Q: The target is MsrB, a bacterial peptide methionine sulfoxide reductase. Its sequence is: MADDKTLTDAEWRERLSPEQYHVLREAGTERAFTGKYDKHYDAGEYYCAGCGAKLFASDAKYNSGCGWPAFTKPAEGEAVTEHRDTSFGMVRTEVVCSNCDGHLGHVFPDGPPDAGGMRYCINSASLSFEPDDTSGDDAD

The starting binder is an antibody Fv: VH: QVQLVQSGAEVKKPGASVKVSCKASGYTFTSYLMNWVRQAPGQGLEWMGEILIKFDEIYYDEKFQGRVTMTRDTSISTAYMELSRLRSDDTAVYYCARDDDEEGPMMEYWGQGTTVTVSS VL: DIQMTQSPSFLSASVGDRVTITCRASQSVRDLLAWYQQKPEKAPKRLIYKASNLASGVPSRFSGSGSGTEFTLTISSLQPEDFATYYCQQGLYEQLTFGQGTKLEIK

Predicted complex (target, then binder):
Amino acid sequence: MADDKTLTDAEWRERLSPEQYHVLREAGTERAFTGKYDKHYDAGEYYCAGCGAKLFASDAKYNSGCGWPAFTKPAEGEAVTEHRDTSFGMVRTEVVCSNCDGHLGHVFPDGPPDAGGMRYCINSASLSFEPDDTSGDDAD
Amino acid sequence: QVQLVQSGAEVKKPGASVKVSCKASGYTFTSYLMNWVRQAPGQGLEWMGEILIKFDEIYYDEKFQGRVTMTRDTSISTAYMELSRLRSDDTAVYYCARDDDEEGPMMEYWGQGTTVTVSS
Amino acid sequence: DIQMTQSPSFLSASVGDRVTITCRASQSVRDLLAWYQQKPEKAPKRLIYKASNLASGVPSRFSGSGSGTEFTLTISSLQPEDFATYYCQQGLYEQLTFGQGTKLEIK
């Protein structure tokens, strides 16, 4: 994981599916309401699909109706990094994985007031989910 | 019962702007996103962008960035598309179209279309 | 951009014929593909969503199939009211694209 910031574009293309690459490395946006985690509320944790860093927990996930997975906060304050983004004719705050710089989505100040007022609107393709269920053996 | 009713035809000169309205009824306006699609005479369909009504969050097609503005007024359930610095090749029928988040993320309900003619 | 290419661009057929229109994507769009019917001077009407699901109120003679990069719209027994232009459209990313259209004329 320490060398993830030094991977070449070719190495990322080998590691990631085309959809994951488009989001994480090209800052693409999946179509609203199509992501596998948009309406997913199982208990567990969400990791960066690129590097495996822990990014969000299910207890911060809520139904904002935005069409993408929405969280009130990252799992840890340093899990994500924010940048100014003026793409699509808007001024937004981009959210990237602090470990690999992969694009995740955006954060907005219109979240639930009693949970800190923030809405982290995150592409499903940037995430992988690990359930809290203890019966989650990975037999192949 | 879902209806999208658009403003009437417009004739504009090159360099002007046009603002097309799309009034929605028969559903909760803020629960869906609105697309704008155009079709030049004898041509196919061209996606211009979308607005997430609840959040006033917008995604423009790159071809139109800098010339298009999409807005909405939730008090009257109306979406707007404004295209500036018009050229003759902007002559087209402009449609609003609502996605259906239950049956897939694709346009289910369409407005009747607004013809915009740009001529000198 | 994901390019969507339809074939044929133009088709003439008789009432009762089985008609097939194809759509090819420049990269995989999974099953996130819709088919639309558009009659002259009318807005498009959705026929098929998610590649193979028939939209409400669409006659059962319409069907869709395919995934990834290759998709097919089939009309099993062509009717006079099926004269129209048909478009495919992918919805994988927030940069939607349509096929160029297939104009179907009834003999």
């Amino acid at each position: 994981m320490a060398d993830d910031k030094t991977l070449t574009d070719a190495e990322w293309r080998e590691r990631l599916s085309p959809e994951q690459y488009h989001v994480l490395r090209e800052a693409g946006t999946e179509r609203a309401f199509t992501g596998k985690y948009d309406k997913h509320y199982d208990a567990g944790e969400y990791y960066c699909a690129g590097c495996g860093a822990k990014l969000f927990a299910s207890d911060a996930k809520y139904n904002s109706g935005c069409g993408w997975p929405a969280f009130t906060k990252p799992a840890e304050g340093e899990a994500v990094t924010e940048h100014r983004d003026t793409s699509f004719g808007m001024v937004r705050t981009e959210v990237v994985c602090s470990n690999c710089d992969g694009h995740l989505g955006h954060v907005f100040p219109d979240g639930p007031p009693d949970a800190g007022g923030m809405r982290y609107c995150i592409n499903s393709a940037s995430l992988s989910f690990e359930p809290d269920d203890t019966s989650g053996d990975d037999a192949d | 019962q879902v209806q999208l009713v658009q403003s009437g035809a417009e004739v504009k000169k090159p360099g002007a702007s046009v603002k097309v309205s799309c009034k929605a009824s028969g559903y909760t306006f803020t629960s869906y996103l609105m697309n704008w699609v155009r079709q030049a005479p004898g041509q196919g369909l061209e996606w211009m962008g979308e607005i997430l009504i609840k959040f006033d969050e917008i995604y423009y097609d790159e071809k139109f960035q800098g010339r298009v503005t999409m807005t909405r007024d939730t008090s009257i359930s109306t979406a707007y598309m404004e295209l500036s610095r018009l050229r003759s090749d902007d002559t087209a029928v402009y449609y609003c179209a609502r996605d259906d988040d239950e049956e897939g993320p694709m346009m289910e309900y369409w407005g009747q279309g607004t013809t915009v003619t740009v001529s000198s | 951009d994901i390019q969507m290419t339809q074939s044929p661009s133009f088709l003439s057929a008789s009432v009762g014929d089985r008609v097939t229109i194809t759509c090819r994507a420049s990269q995989s769009v999974r099953d996130l593909l819709a088919w639309y019917q558009q009659k002259p001077e009318k807005a498009p009407k959705r026929l098929i969503y998610k590649a193979s699901n028939l939209a409400s109120g669409v006659p059962s003679r319409f069907s869709g199939s395919g995934s990834g990069t290759e998709f097919t719209l089939t009309i099993s027994s062509l009717q006079p009211e099926d004269f129209a232009t048909y478009y495919c459209q992918q919805g994988l990313y927030e940069q939607l694209t349509f096929g160029q259209g297939t104009k179907l004329e009834i003999k």

Where does it sit on the target?

A: The modelled site is mostly loops, including target Thr29 to Thr34, Ser64 to Trp68 and Phe88. A helix contributes Glu19 and His22, and strands supply Arg92 and Arg119. All structures and binding changes here are computed predictions, not laboratory measurements.

Numbering runs sequentially along each chain, and binder residues are marked heavy-chain or light-chain. Each trial is built on and compared with the best design so far, called the reference.

Q: What does light-chain Glu94→Gln do?

A: It is predicted to impair binding. The glutamate, in CDR-L3, forms a salt bridge with target Arg31, hydrogen-bonds to the backbones of Thr29 and Ala32, and rests against Trp68. Glutamine keeps only packing against Thr29, so a similar shape is evidently not enough to hold this network.

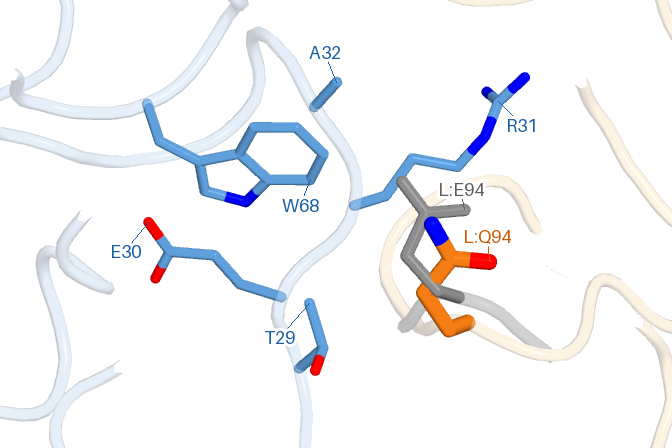
Light-chain Glu94→Gln, with the old side chain gray, the new one orange, and target residues including Thr29, Arg31 and Trp68 blue. Only one of the repeated predictions is pictured each time, with dashes for its possible hydrogen bonds; the description keeps to bonds found in a majority of the models.

Q: What about heavy-chain Leu52→Val + light-chain Gly91→Ala?

A: The pair is computed to be strongly unfavorable. In the reference, heavy-chain Leu52 in CDR-H2 lies against target Trp68, while light-chain Gly91 grazes target Arg31 and Thr34. Valine may be too short to reach the tryptophan, but the variant has no reliable pose, and neither mutation can be singled out.

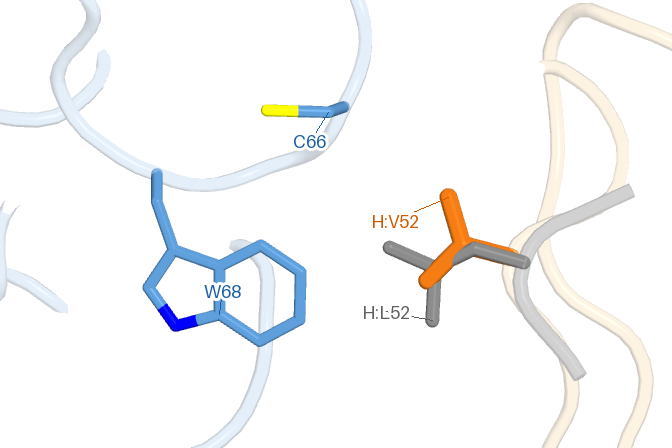
Heavy-chain Leu52→Val beside target Cys66 and Trp68.

Q: And light-chain Gly91→Glu + Tyr93→Leu + Glu94→Asp?

A: Predicted binding is essentially unchanged, so the reference stays. Light-chain Glu91 only brushes target Arg31 and Thr34, and light-chain Leu93 takes over the tyrosine's contacts with target Glu19 and His22. The shorter light-chain Asp94 loses the salt bridge to target Arg31 but adds hydrogen bonds to His22 and the Thr29 backbone. Gains and losses may cancel.

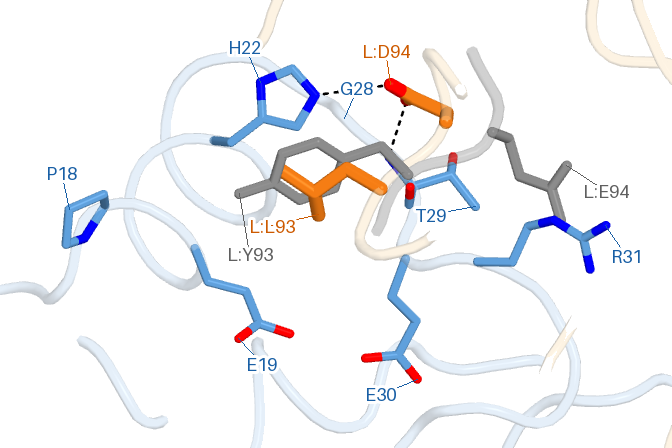
Light-chain Glu94→Asp and Tyr93→Leu with target Glu19, His22, Thr29 and Arg31.

Q: How does heavy-chain Leu52→Ser + light-chain Gly91→Tyr + light-chain Glu94→Asp fare?

A: It underperforms badly in silico and cannot be placed with confidence. Serine offers target Trp68 little nonpolar surface, and tyrosine may crowd the space near target Arg31. The aspartate is tolerated in the previous trial, which casts suspicion on the other two mutations.

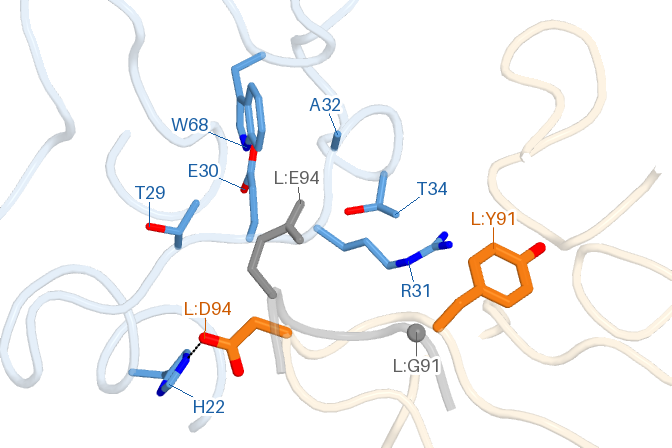
Light-chain Glu94→Asp and Gly91→Tyr with target Thr29, Arg31 and Thr34.

Q: What happens with heavy-chain Asp101→Arg + light-chain Gly91→Asn + light-chain Leu92→Phe?

A: The set is predicted to destabilize the complex. Heavy-chain position 101, in CDR-H3, trades a backbone hydrogen bond to target Lys39 for packing against Phe33, while light-chain Asn91 remains marginal. Light-chain Phe92 still meets target Glu19 but loses the leucine's backbone hydrogen bond with Arg31, and light-chain Tyr93 loses its packing against target Glu19.

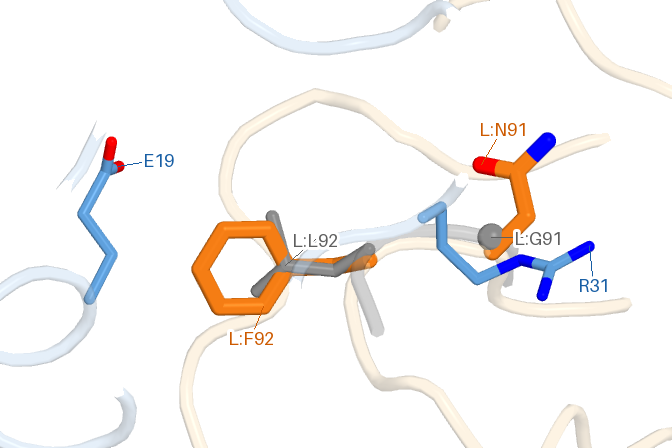
Light-chain Leu92→Phe and Gly91→Asn near target Glu19 and Arg31.

Q: What of heavy-chain Ile58→Leu + heavy-chain Tyr59→Asn + light-chain Leu96→Phe?

A: This is predicted to impair binding severely, leaving no dependable pose. Heavy-chain Tyr59 normally spans target Thr29, Trp68 and Phe88 and hydrogen-bonds to Arg92, a reach asparagine is unlikely to match. Heavy-chain Ile58 is peripheral, but light-chain Leu96 sits against target Arg31, so added bulk there could also contribute.

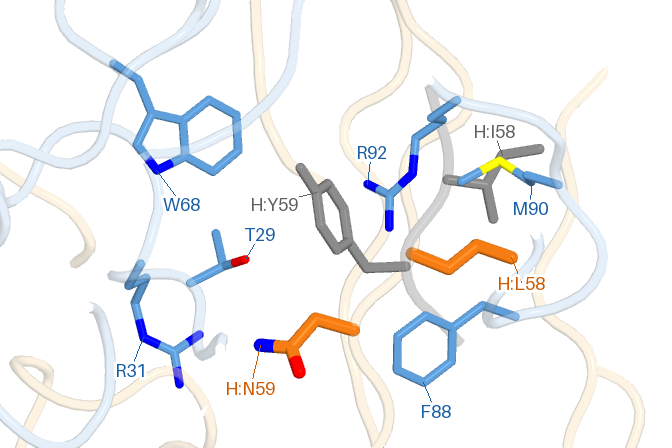
Heavy-chain Tyr59→Asn and Ile58→Leu with target Trp68, Phe88, Met90 and Arg92.

Q: And heavy-chain Asn35→Met + heavy-chain Pro105→Asn + light-chain Tyr93→Lys?

A: The result is computed to be unfavorable. Heavy-chain Asn35 hydrogen-bonds to target Arg31, heavy-chain Pro105 lies against target Arg31 and Thr34, and light-chain Tyr93 covers target Glu19 and His22. All three replacements make only glancing contact. Salt bridges also disappear between heavy-chain Asp99 and target Arg31, and between light-chain Arg30 and target Glu19.

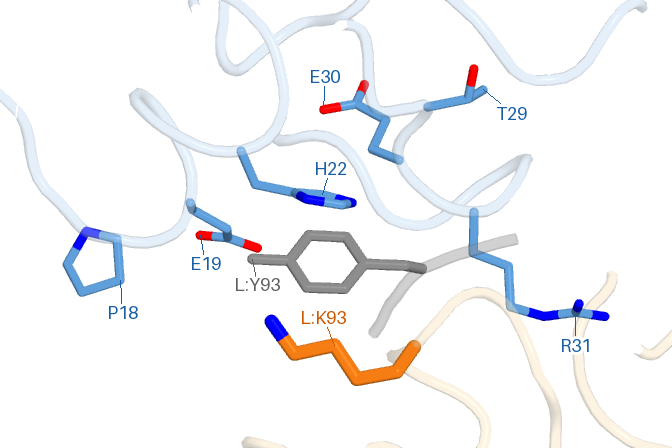
Light-chain Tyr93→Lys with target Glu19, His22 and Arg31.

Q: What does light-chain Leu92→Phe do alone?

A: It is predicted to destabilize the complex greatly, and no trustworthy pose emerges. The ring may fit poorly where leucine meets target Glu19 and pairs its backbone with Arg31. The contacts do not explain why the earlier combination containing it suffers less.

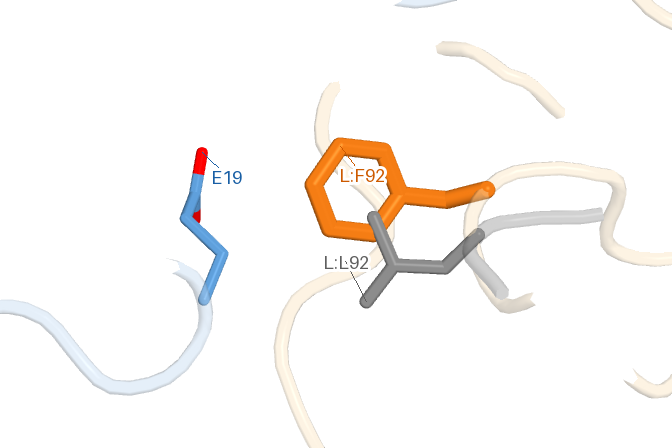
Light-chain Leu92→Phe beside target Glu19.

Q: How about heavy-chain Glu50→Lys + light-chain Leu92→Phe + light-chain Tyr93→Ser?

A: In silico it underperforms by a wide margin, with no reliable placement. Heavy-chain Glu50 forms a salt bridge with target Arg31, which lysine would be expected to repel, and serine offers the target helix less surface than tyrosine. However, the phenylalanine alone causes a large drop, so the cost of the other two is unknown.

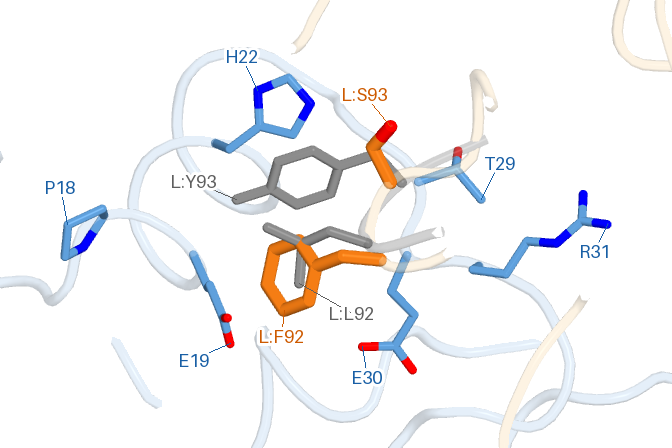
Light-chain Leu92→Phe and Tyr93→Ser, laid onto the reference pose, with target Glu19, His22 and Arg31.

Q: What about heavy-chain Tyr32→His + light-chain Tyr93→Leu + light-chain Glu94→Tyr?

A: Together they are predicted to improve binding, and this becomes the reference. Light-chain Tyr94 gives up the salt bridge but keeps the hydrogen bonds to the backbones of target Thr29 and Ala32, and lies along Thr29, Glu30 and Arg31. Light-chain Leu93 meets target His22 and Glu30, and light-chain Gln27 gains contact with target Pro18. Heavy-chain position 32 has no steady contact before or after.

A closer fit along this target loop may outweigh the lost charge pairs, which include that of heavy-chain Asp99 with target Arg31, though no single mutation can take the credit.

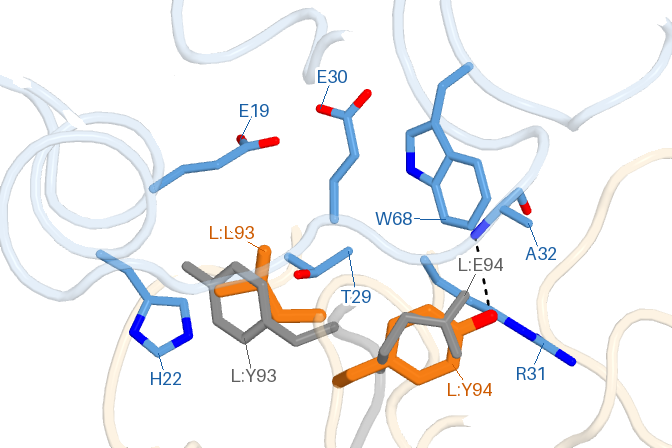
Light-chain Glu94→Tyr and Tyr93→Leu with target His22, Thr29, Glu30, Arg31 and Ala32.

Q: How does heavy-chain Ile58→Tyr + light-chain Leu92→His + light-chain Tyr94→Trp compare?

A: It is computed to be far less favorable than the new reference, and its pose is uncertain. Tryptophan is larger than tyrosine and lacks its hydroxyl, so it may not preserve the bond to target Ala32. Light-chain position 92 again receives a ring, and heavy-chain position 58 grows beside target Phe88 and Met90. Any of these could be responsible.

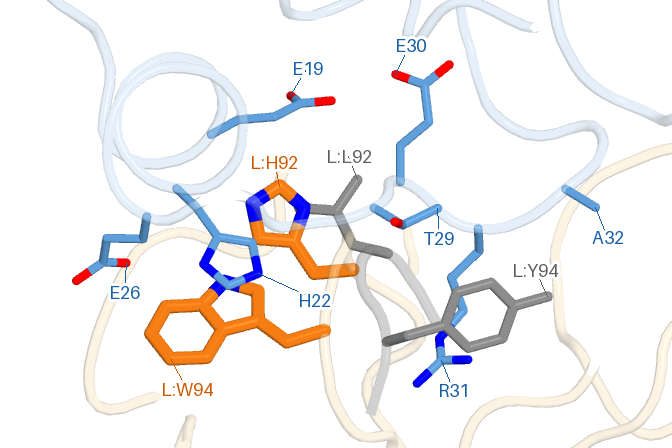
Light-chain Tyr94→Trp and Leu92→His with target Glu19, Thr29, Arg31 and Ala32.

Q: And heavy-chain Phe55→Met?

A: This mutation underperforms in silico. The CDR-H2 phenylalanine covers target Gly65, Cys66 and Arg119, and methionine loses Gly65. Nearby, heavy-chain Tyr59 loses its hydrogen bond to target Arg92, and heavy-chain Tyr60 its contact with target Phe88. A flat, rigid ring may seat this region better than a flexible chain.

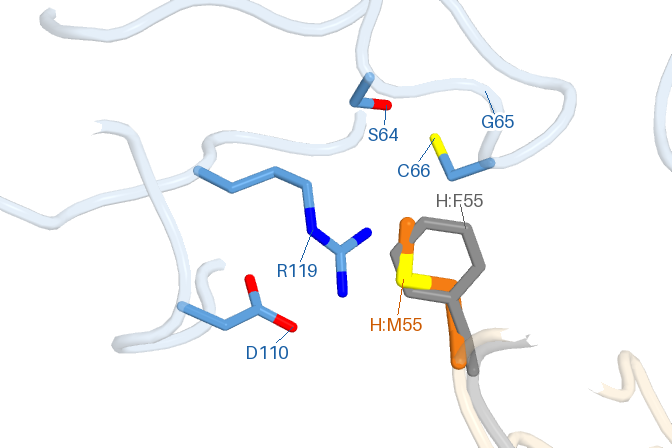
Heavy-chain Phe55→Met with target Gly65, Cys66 and Arg119.

Q: What does light-chain Gly91→Glu do alone?

A: It is predicted to stabilize the complex and is carried forward. Glycine scarcely reaches target Arg31, whereas glutamate forms a salt bridge with it, apparently outweighing a lost hydrogen bond from light-chain Arg30 to the target Thr34 backbone. The same glutamate makes no such bridge in the earlier combination, so its value seems to depend on its neighbors.

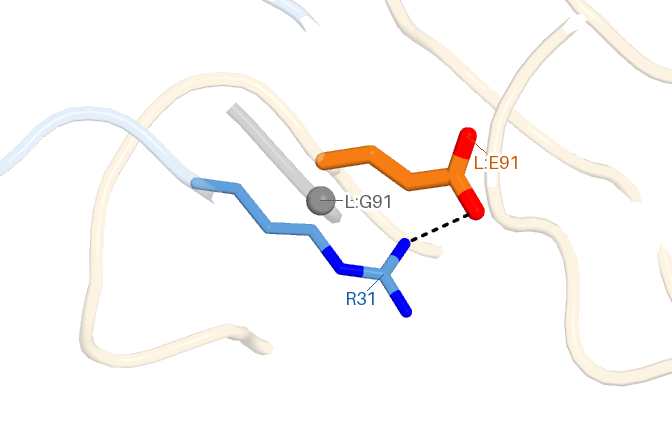
Light-chain Gly91→Glu beside target Arg31.

Q: What happens with heavy-chain Pro105→Gln + light-chain Gln27→Ile?

A: The pair outperforms the reference in silico and both are kept. Heavy-chain Gln105 retains the backbone hydrogen bond to target Arg31 but loses proline's packing against Arg31 and Thr34. Light-chain Ile27, in CDR-L1, meets target Pro18 as glutamine does. A nonpolar side chain may suit that proline better, but the contacts do not clearly explain the gain.

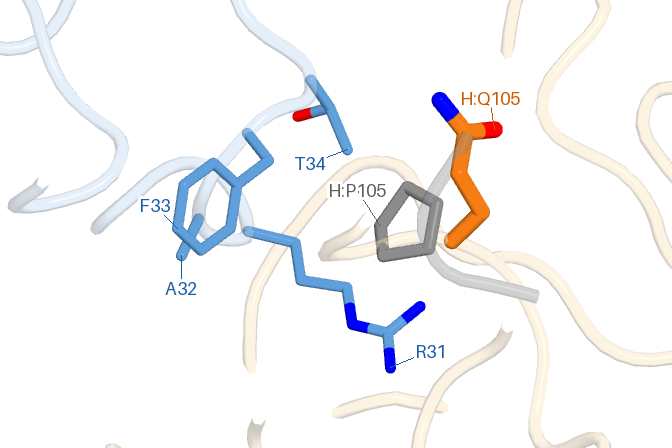
Heavy-chain Pro105→Gln with target Arg31, Phe33 and Thr34.

Q: What of heavy-chain His32→Tyr + heavy-chain Glu57→Ile + light-chain Tyr94→Asp?

A: These are predicted to impair binding. Heavy-chain position 57 exchanges a salt bridge with target Arg92 and contact with Met90 for packing against Trp68. Light-chain Asp94 hydrogen-bonds to target His22 and Thr29 but gives up tyrosine's contacts with Glu30, Arg31 and Ala32. Heavy-chain position 32 still makes no steady contact. Gains elsewhere, including a restored bridge from heavy-chain Asp99 to target Arg31, apparently do not compensate.

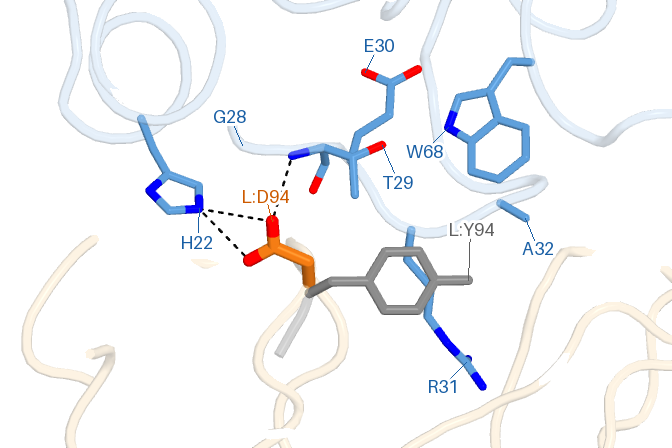
Light-chain Tyr94→Asp with target His22, Thr29, Glu30 and Arg31.

Q: And heavy-chain Leu52→Lys?

A: It is computed to be highly unfavorable. Lysine keeps the contact with target Trp68 and adds packing and a hydrogen bond to the backbone at Cys66, while heavy-chain Tyr60 loses target Phe88. Placing a charge in a largely nonpolar spot may cost more than the new contacts repay.

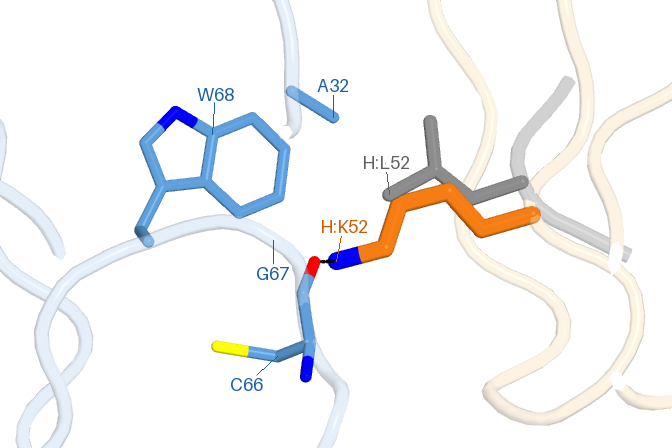
Heavy-chain Leu52→Lys with target Ala32, Cys66 and Trp68.

Q: How does light-chain Tyr94→Arg + Leu96→Ile fare?

A: It is predicted to destabilize the complex sharply, with no credible pose. Both original residues lie against target Arg31. A second arginine could repel it, and isoleucine's different branching could disturb the fit, but the trial cannot separate these effects.

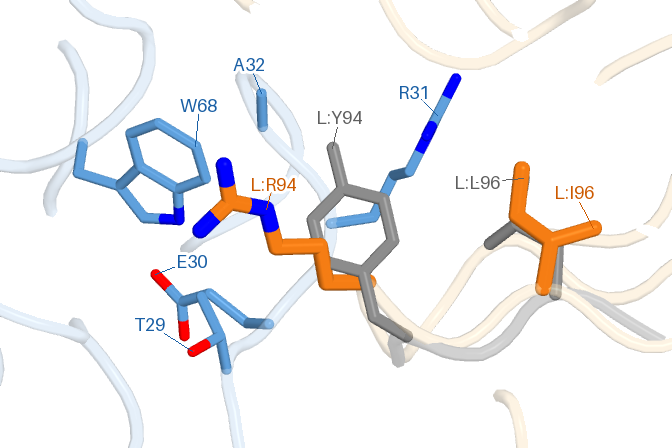
Light-chain Tyr94→Arg and Leu96→Ile with target Thr29, Arg31 and Trp68.

Q: Which design is best overall?

A: It carries heavy-chain Tyr32→His + Pro105→Gln and light-chain Gln27→Ile + Gly91→Glu + Tyr93→Leu + Glu94→Tyr. It far outperforms the start in silico, with a confidently predicted interface. Its sequence is: VH: QVQLVQSGAEVKKPGASVKVSCKASGYTFTSHLMNWVRQAPGQGLEWMGEILIKFDEIYYDEKFQGRVTMTRDTSISTAYMELSRLRSDDTAVYYCARDDDEEGQMMEYWGQGTTVTVSS VL: DIQMTQSPSFLSASVGDRVTITCRASISVRDLLAWYQQKPEKAPKRLIYKASNLASGVPSRFSGSGSGTEFTLTISSLQPEDFATYYCQQELLYQLTFGQGTKLEIK

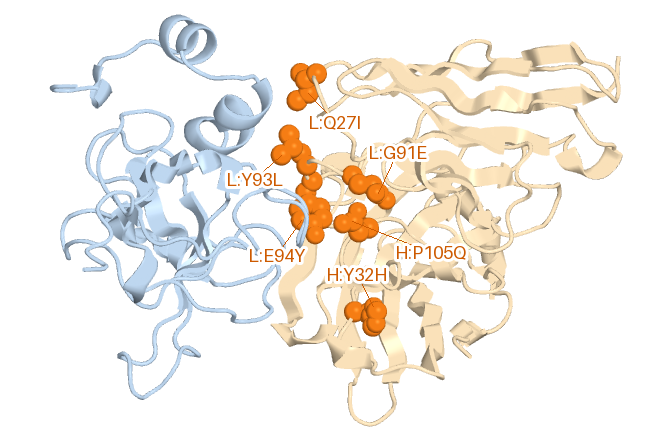
The whole final complex, with the target pale blue, the binder pale orange and side chains that differ from the start as orange spheres.

Q: What does this target want from a binder?

A: The predictions favor surrounding target Arg31 with both acids and packing partners. Heavy-chain Glu50 and light-chain Glu91 supply salt bridges, while light-chain Tyr94 and Leu96 lie against it. Light-chain Leu92 and Tyr94 also pair their backbones with that target loop, and nonpolar light-chain Ile27 and Leu93 meet the adjoining helix, although their benefit appears only in combinations.

On the heavy chain, the predictions favor leucine at 52 against target Trp68, an aromatic ring at 55 over target Gly65 and Cys66, and glutamate at 57 and tyrosine at 59 engaging target Arg92.

They disfavor lysine at heavy-chain 52, methionine at heavy-chain 55, phenylalanine at light-chain 92 and glutamine at light-chain 94. Positive charges near target Arg31 also look worth avoiding, though that evidence comes only from combined mutations.